Student: The target is a VapC45 PIN-like domain-containing protein from Hyphomicrobiales, possibly just one domain of it: MKLLVDHNLSPAIARALQPLYPDHTFQALKDRFPPDTSDVDWMTELDRESGWAVLTKDLRIQSRPHERLALDRSKIVFFFLEGAWRKYSVPEAAARLIRLVPLMAKTVDIADRGRFALPINAGSKLRPHRD

The starting binder is a nanobody: DVQLQESGGGSVQAGGSLTLSCTASGLTFRRYIMGWYRQAPGKERELIATIASRGFAVYKDSVQGRFIITRDNTGDNTKSTVTLQMNRLKPEDTAVYYCNTLNRDTGEETWGQGTRVTVSS

Backbone model:
């Protein structure tokens, strides 16, 4: 699995996960792309490779036609940190995410796109993300 | 001030090709997403192709494989030219074509005046 951590999350999440899962790739959007990179650009660049997913709190880009078109044409899996996730400290979020990497990797392996709410607990099922 | 200059268009037989051009000036091009909309008679304006500063194109299904959008990224940050090469044109492609810029930070849009394309059978 290749996981991009969106700019609305700490880059430290990607850096903390990487040593524990050397067979996966974890990158922060802020570390990989210049700060003025558009959503159209980074989504289209990720879509050139298979196996990318994005970890994010929200996708505000869905309201503008250019960004919506890029999103709709992409083969990217999105994992959303909703509800209680938004209250966790960076260390607490990272600790929970360590346990969820296998679930995310399995989802990316069988789905070429989709938007999912990430569960708090690793034993729970993924649910479709609601806008 | 963002200024748009559109050129190209006209009439062509089905199966023919046309090239539209749009030059944006008065902007830092890295902050702007550019694209082409079209509006057929009696229909809503629709986005058919978009391209951001890195030059990767995205297309609506109806034009995928026939139209090619490109963007000039040769290092001059005060002007940006976007070209739409339209191949294997069909009568359904008859519309007014609009160049558009979107400021990715503010959501501010700038529109061209429109370029008529007519495809006869």
């Amino acid at each position: 699995m290749k996981l991009l951590v969106d700019h609305n999350l700490s880059p430290a999440i990607a850096r903390a996960l990487q040593p524990l899962y050397p067979d996966h790739t974890f990158q922060a959007l802020k570390d990989r792309f210049p700060p003025d990179t558009s959503d159209v650009d980074w989504m289209t660049e990720l879509d050139r490779e298979s196996g990318w997913a994005v970890l994010t709190k929200d996708l505000r880009i869905q309201s503008r036609p250019h960004e919506r078109l890029a999103l709709d044409r992409s083969k990217i899996v999105f994992f959303f940190l909703e509800g209680a996730w938004r209250k966790y400290s960076v260390p607490e979020a990272a600790a929970r995410l360590i346990r969820l990497v296998p679930l995310m990797a399995k989802t990316v392996d069988i789905a070429d796109r989709g938007r999912f709410a990430l569960p708090i607990n690793a034993g729970s099922k993924l649910r479709p993300h609601r806008d | 001030d963002v200024q748009l200059q559109e050129s190209g268009g006209g009439s062509v037989q089905a199966g023919g090709s046309l090239t539209l051009s749009c030059t944006a000036s008065g902007l830092t091009f890295r902050r702007y997403i550019m694209g082409w909309y079209r509006q057929a008679p009696g229909k809503e304006r629709e986005l058919i192709a978009t391209i951001a500063s890195r030059g990767f194109a995205v297309y609506k299904d109806s034009v995928q494989g026939r139209f090619i959008i490109t963007r000039d990224n040769t290092g001059d940050n005060t002007k940006s030219t976007v070209t739409l090469q339209m191949n294997r044109l069909k009568p359904e492609d008859t519309a007014v074509y609009y160049c558009n810029t979107l400021n990715r930070d503010t959501g501010e849009e700038t529109w061209g005046q429109g370029t008529r394309v007519t495809v006869s059978s």

Where do they meet?

Tutor: Mainly at the target's helical residues Val40, Asp41, Thr44, Pro65, His66, Glu67, Leu69, Ala70 and Arg73, and its loop residues Asp36, Ser38 and Arg64. The binder's CDR2 lies along Asp41 and Arg73, its CDR3 meets Arg64, and both reach His66. Numbering runs sequentially along each chain, without an antibody scheme. Every structure and binding effect here is computed, not measured.

Student: With the starting design as the current lead, what does p.Thr50Ser/p.Phe56Leu in CDR2 do?

Tutor: Predicted affinity is essentially unchanged, so the lead stays. Serine keeps threonine's hydroxyl and its hydrogen bond to target His66. Leucine rests against target Thr44, Glu45 and Arg48 as phenylalanine does, suggesting that the ring is dispensable.

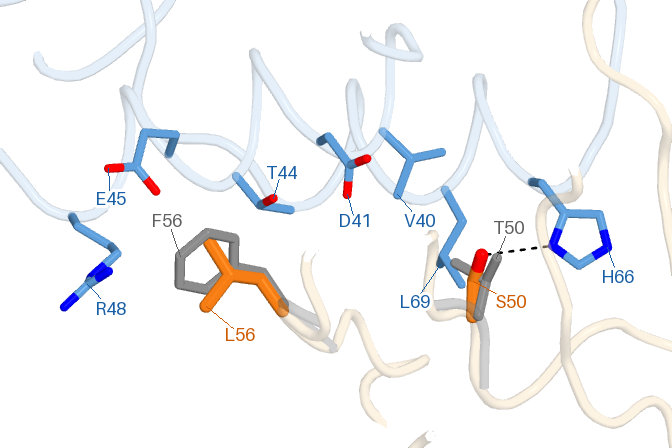
Replacements p.Thr50Ser/p.Phe56Leu near target His66, Thr44, Glu45 and Arg48, with old side chains gray, new ones orange and target residues blue. Throughout, dashed lines are the polar contacts of just the one model drawn; the discussion ignores those that don't recur across predictions.

Student: And p.Thr50Ile/p.Asn100Gly/p.Leu102Ile?

Tutor: Predicted affinity falls sharply, and no reliable binding arrangement emerges. In the lead, Thr50 and CDR3's Asn100 hydrogen-bond to target His66, with Leu102 packed alongside. Neither isoleucine nor glycine has a side chain able to supply those bonds, a plausible cause.

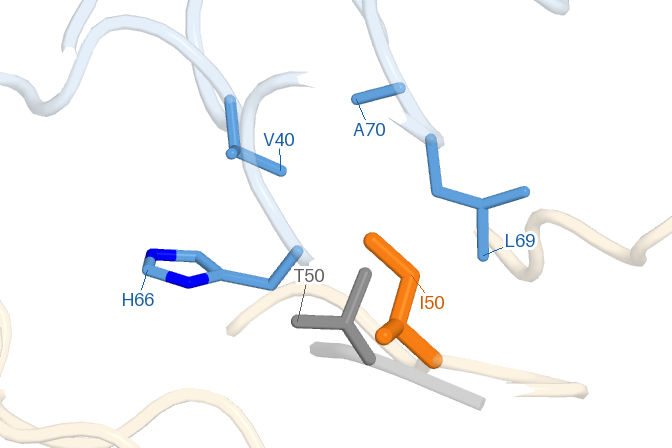
Replacement p.Thr50Ile near target Val40, His66 and Leu69.

Student: What about p.Met34Leu/p.Thr50Val/p.Asn100Gln?

Tutor: This mutant is far inferior by the score and cannot be placed with confidence. Binder Met34, in CDR1, only grazes target His66 in the lead. Valine mimics threonine without the hydroxyl, and glutamine carries the amide farther out than asparagine, so the bonds to His66 may again suffer.

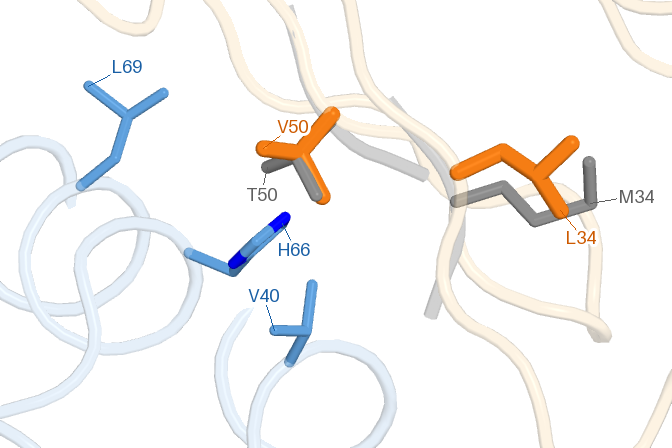
Replacements p.Met34Leu/p.Thr50Val near target Val40, His66 and Leu69.

Student: How does p.Ser53Gly/p.Val58Asp/p.Asn103Val fare?

Tutor: It is predicted to destabilize the complex greatly, leaving its geometry uncertain. In the lead, Ser53 bonds to target Asp41, Asn103 brushes target Arg64, and Val58 sits against target Leu69, Ala70 and Arg73. Burying a charge on that largely nonpolar patch could be costly, though the other replacements may contribute.

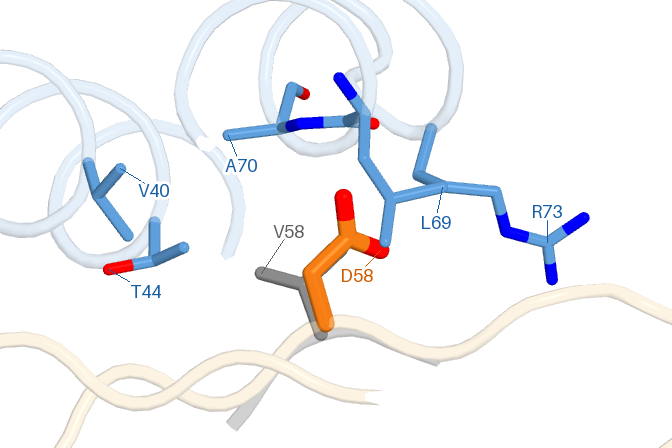
Replacement p.Val58Asp, overlaid on the earlier design's pose, near target Leu69, Ala70 and Arg73.

Student: What happens with p.Ala57Thr/p.Leu102Glu?

Tutor: The pair is expected to reduce affinity severely, with no dependable model of the complex. Binder Ala57 has no lasting target contact, while Leu102 lies against target Arg64 and His66. Without new contacts to inspect, the cause stays open.

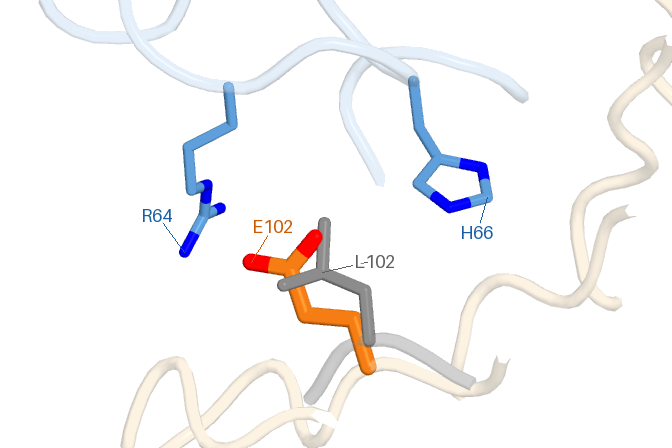
Replacement p.Leu102Glu, overlaid on the earlier design's pose, beside target Arg64 and His66.

Student: And p.Arg30Tyr/p.Leu102Arg?

Tutor: Predicted affinity drops steeply, and the binder's placement is again unclear. Tyrosine cannot reproduce the salt bridge from CDR1's Arg30 to target Asp36, and arginine at 102 would bring positive charge near target Arg64. Either could matter.

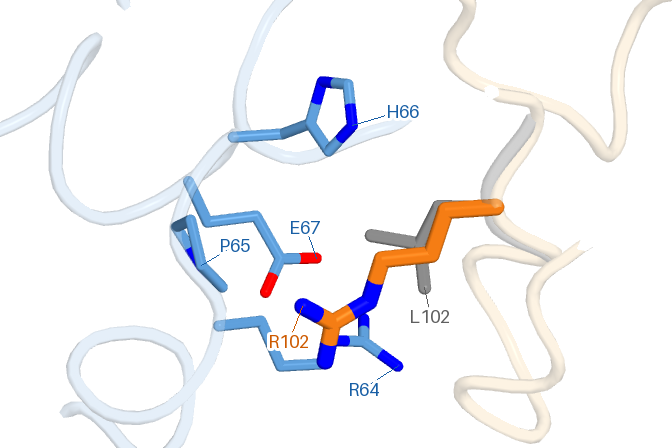
Replacement p.Leu102Arg, overlaid on the earlier design's pose, near target Arg64, His66 and Glu67.

Student: What does p.Ala52Thr/p.Phe56Ser give?

Tutor: It is expected to enhance affinity and becomes the current lead. Thr52 keeps alanine's packing against target Val40 and Asp41 and adds a hydrogen bond to Asp41. Ser56 gives up phenylalanine's contacts with target Glu45 and Arg48, stays against Thr44, and also bonds to Asp41. Hydroxyls suit a carboxylate, which may outweigh the loss of binder Arg30's salt bridge and some packing by binder Ile33.

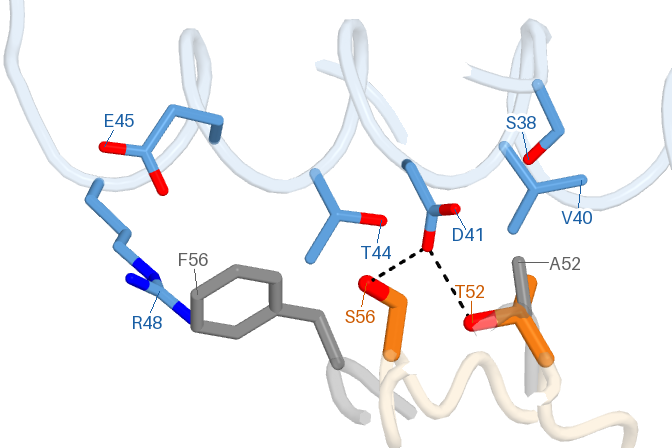
Replacements p.Ala52Thr/p.Phe56Ser near target Val40, Asp41 and Thr44.

Student: On that lead, what about p.Met34Ser/p.Leu102Glu/p.Asp105Ala?

Tutor: Predicted affinity rises, and all three are carried forward. Ser34 now skims target His66, and binder Thr50's hydrogen bond to it, absent in the previous lead, returns. Glu102 packs against target Arg64 and His66 as leucine does, despite nearing the like charge of target Glu67. Ala105, like the aspartate, hardly reaches Arg64. The contacts single out no cause, but Glu102's effect evidently depends on its company.

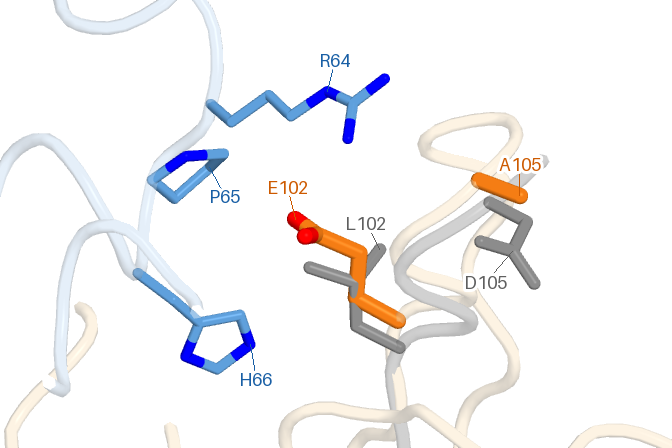
Replacements p.Leu102Glu/p.Asp105Ala near target Arg64, Pro65 and His66.

Student: Then p.Ser53Ala/p.Gly107Asp?

Tutor: This mutant is predicted to stabilize the complex and takes over as lead. Binder position 53 makes no persistent contact before or after. In CDR3, Gly107 scarcely meets target Arg64, whereas Asp107 forms a salt bridge with it, the likeliest source of the gain. Binder Gln64 also gains a bond to target Arg73, while binder Arg104 leaves target Asp36 and Ser38 and approaches the like-charged Arg64.

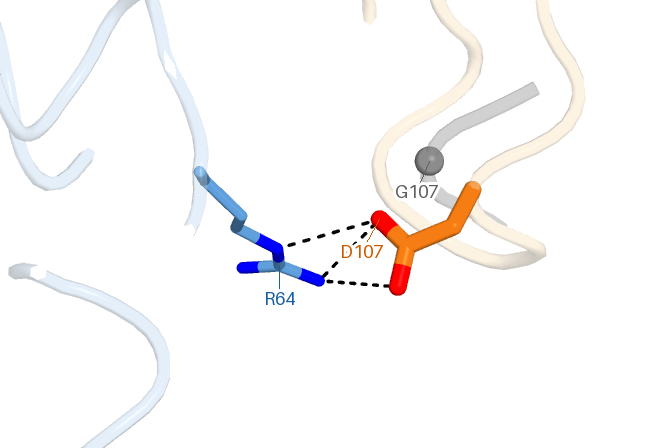
Replacement p.Gly107Asp beside target Arg64.

Student: How does p.Thr50Leu/p.Tyr59Gln/p.Glu102Tyr compare?

Tutor: It is inferior by the score. Leu50 touches target His66 and Leu69 but lacks threonine's hydrogen bond, and binder Asn100 loses its bond to His66 too. Gln59 preserves the backbone bond to target Arg73, and Tyr102 still packs against His66. The lost polar bonds seem the main cost.

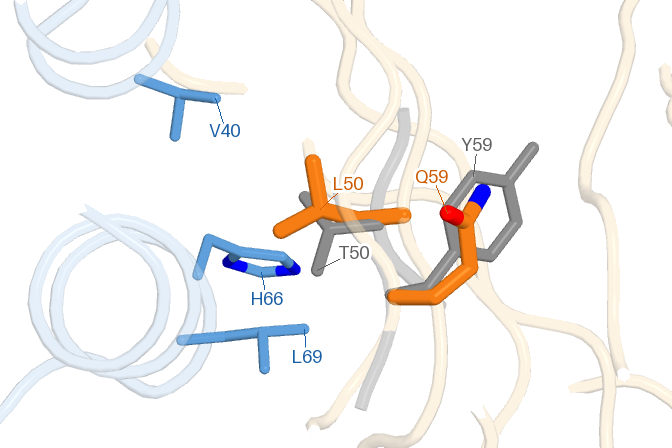
Replacements p.Thr50Leu/p.Tyr59Gln, shown with target Val40, His66 and Leu69.

Student: And p.Thr50Ile/p.Asp107Glu?

Tutor: Predicted affinity falls a long way. Glu107 keeps the salt bridge to target Arg64. Ile50 spreads over target Val40, His66 and Leu69 but cannot hydrogen-bond, and binder Ile33 loses contact with Val40. Extra nonpolar packing appears to be a poor trade for the hydroxyl.

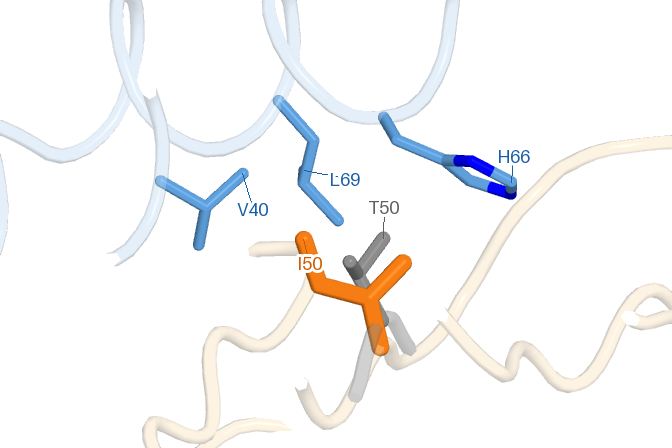
Replacement p.Thr50Ile among target Val40, His66 and Leu69.

Student: What comes of p.Arg54Tyr/p.Ser56Gly in CDR2?

Tutor: It is expected to reduce affinity. Arg54 lies against target Asp41, whereas Tyr54 bonds to target Asp36 instead. Gly56 loses serine's bond to Asp41 and its contact with target Thr44. Both replacements withdraw support from Asp41, which probably accounts for the decline.

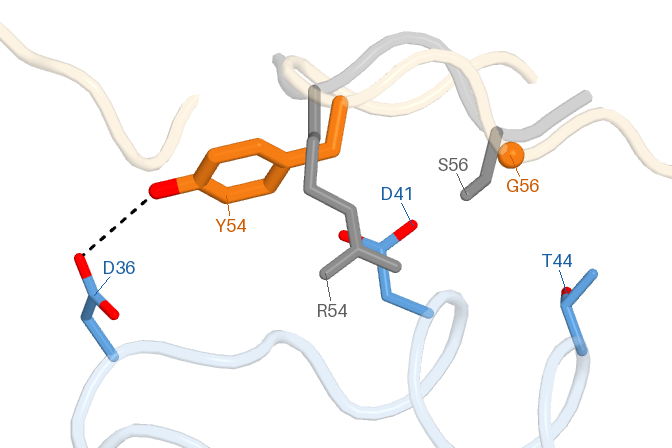
Replacements p.Arg54Tyr/p.Ser56Gly near target Asp36, Asp41 and Thr44.

Student: What about p.Glu102Tyr/p.Arg104His in CDR3?

Tutor: The pair is predicted to destabilize the complex. Tyr102 stays against target His66 and adds a hydrogen bond to target Glu67. The shorter His104 touches target Ser38, giving up arginine's salt bridge to Glu67 and its packing against Arg64. That bridge may be worth the nearby repulsion, though Tyr102 appears only in inferior mutants and could share the blame.

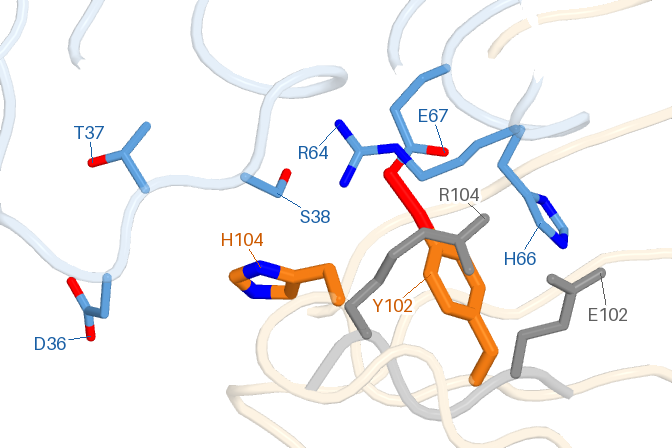
Replacements p.Glu102Tyr/p.Arg104His near target Ser38, Arg64, His66 and Glu67.

Student: And p.Arg54Asn/p.Ser56Thr/p.Val58Tyr?

Tutor: By the score, it is much inferior. Tyr58 keeps valine's contacts, extends to target Thr44 and Ser74, and bonds to target Asp47. Asn54 bonds to target Thr44 and Arg48. Yet binder residues 52, 54 and 56 all let go of target Asp41, even though Thr56 has a hydroxyl. The bulkier side chains may push CDR2 out of position.

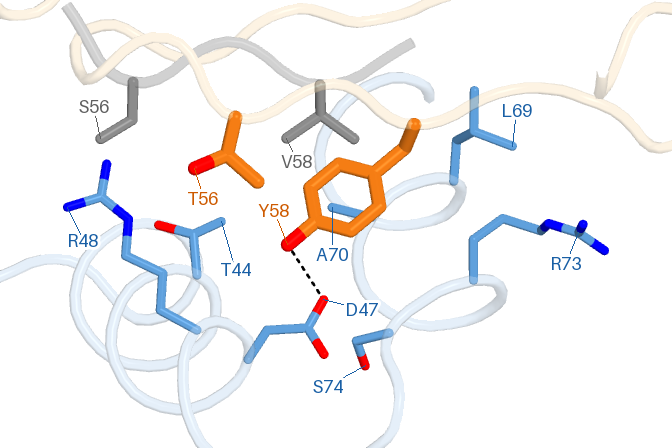
Replacements p.Ser56Thr/p.Val58Tyr near target Thr44, Asp47, Leu69 and Arg73.

Student: How about p.Ser56Ile/p.Val58Ala?

Tutor: Predicted affinity plunges, and no trustworthy pose remains. Isoleucine cannot make serine's bond to target Asp41, and alanine would cover less of target Leu69, Ala70 and Arg73 than valine. The starting design has a nonpolar residue at 56 too, so the smaller residue at 58 may well contribute.

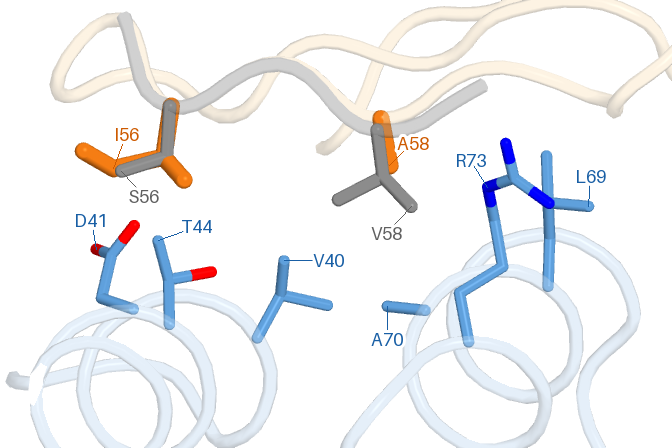
Replacements p.Ser56Ile/p.Val58Ala near target Asp41, Thr44, Leu69 and Ala70.

Student: What does p.Ile33His/p.Asp107Glu do?

Tutor: It is expected to lower affinity. In CDR1, His33 keeps isoleucine's contacts with target Val40 and His66 and adds a bond to Ser38. Glu107 bridges to target Arg60 as well as Arg64. However, binder Arg104 loses its salt bridge to target Glu67, and binder Glu102 nears that same negative charge. These indirect changes may cancel the gains.

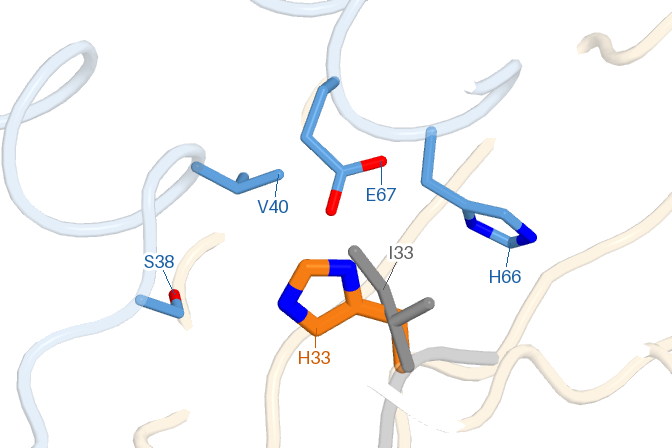
Replacement p.Ile33His near target Ser38, Val40 and His66.

Student: And p.Thr52Ala/p.Asp107Leu?

Tutor: It is predicted to destabilize the complex markedly. Ala52 still touches target Val40 but loses threonine's bond and packing with Asp41. Leu107 rests against target Arg64 with no salt bridge. This fits the earlier gains at both positions, without separating their contributions.

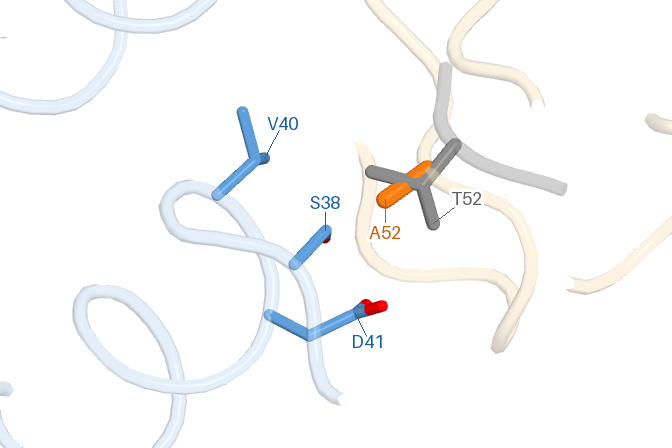
Replacement p.Thr52Ala near target Ser38, Val40 and Asp41.

Student: Which design is best overall?

Tutor: The lead carrying p.Met34Ser/p.Ala52Thr/p.Ser53Ala/p.Phe56Ser/p.Leu102Glu/p.Asp105Ala/p.Gly107Asp. It is far superior to the start by the score, with a confidently modelled interface.

Its sequence is: DVQLQESGGGSVQAGGSLTLSCTASGLTFRRYISGWYRQAPGKERELIATITARGSAVYKDSVQGRFIITRDNTGDNTKSTVTLQMNRLKPEDTAVYYCNTENRATDEETWGQGTRVTVSS

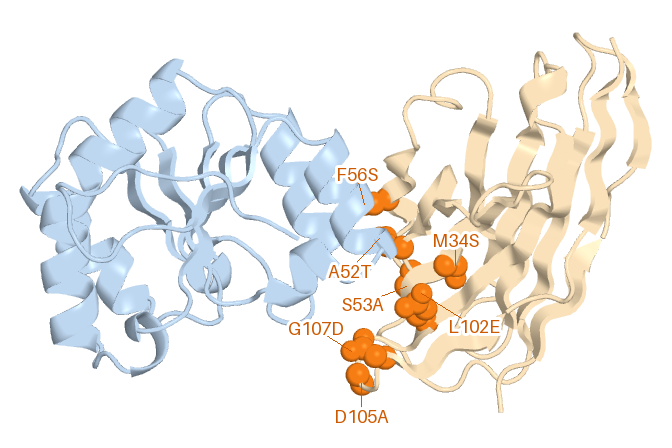
The whole final complex, with the target pale blue, the binder pale orange and side chains that differ from the start as orange spheres.

Student: So what does this target want from a binder?

Tutor: The predictions favor polar partners for target His66, Asp41 and Arg64, although replacements always come in groups, so individual roles are inferred. For His66, they favor a small hydroxyl side chain at binder position 50, together with Asn100. For Asp41, they favor Thr52 and Ser56, with Arg54 alongside. For Arg64, they favor Asp107, while binder Arg104 pairs with target Glu67.

Around these, binder Ile33, Leu47 and Val58 provide nonpolar packing across target Val40, Pro65, Leu69 and Ala70. Binder Asp61, Gln64 and the backbone of Tyr59 hold target Arg73, and binder Arg30 again pairs with target Asp36.

The predictions argue against a purely nonpolar side chain at binder position 50, against aspartate, alanine or tyrosine at 58, and against new contacts gained at the expense of the bonds to target His66, Asp41 or Glu67.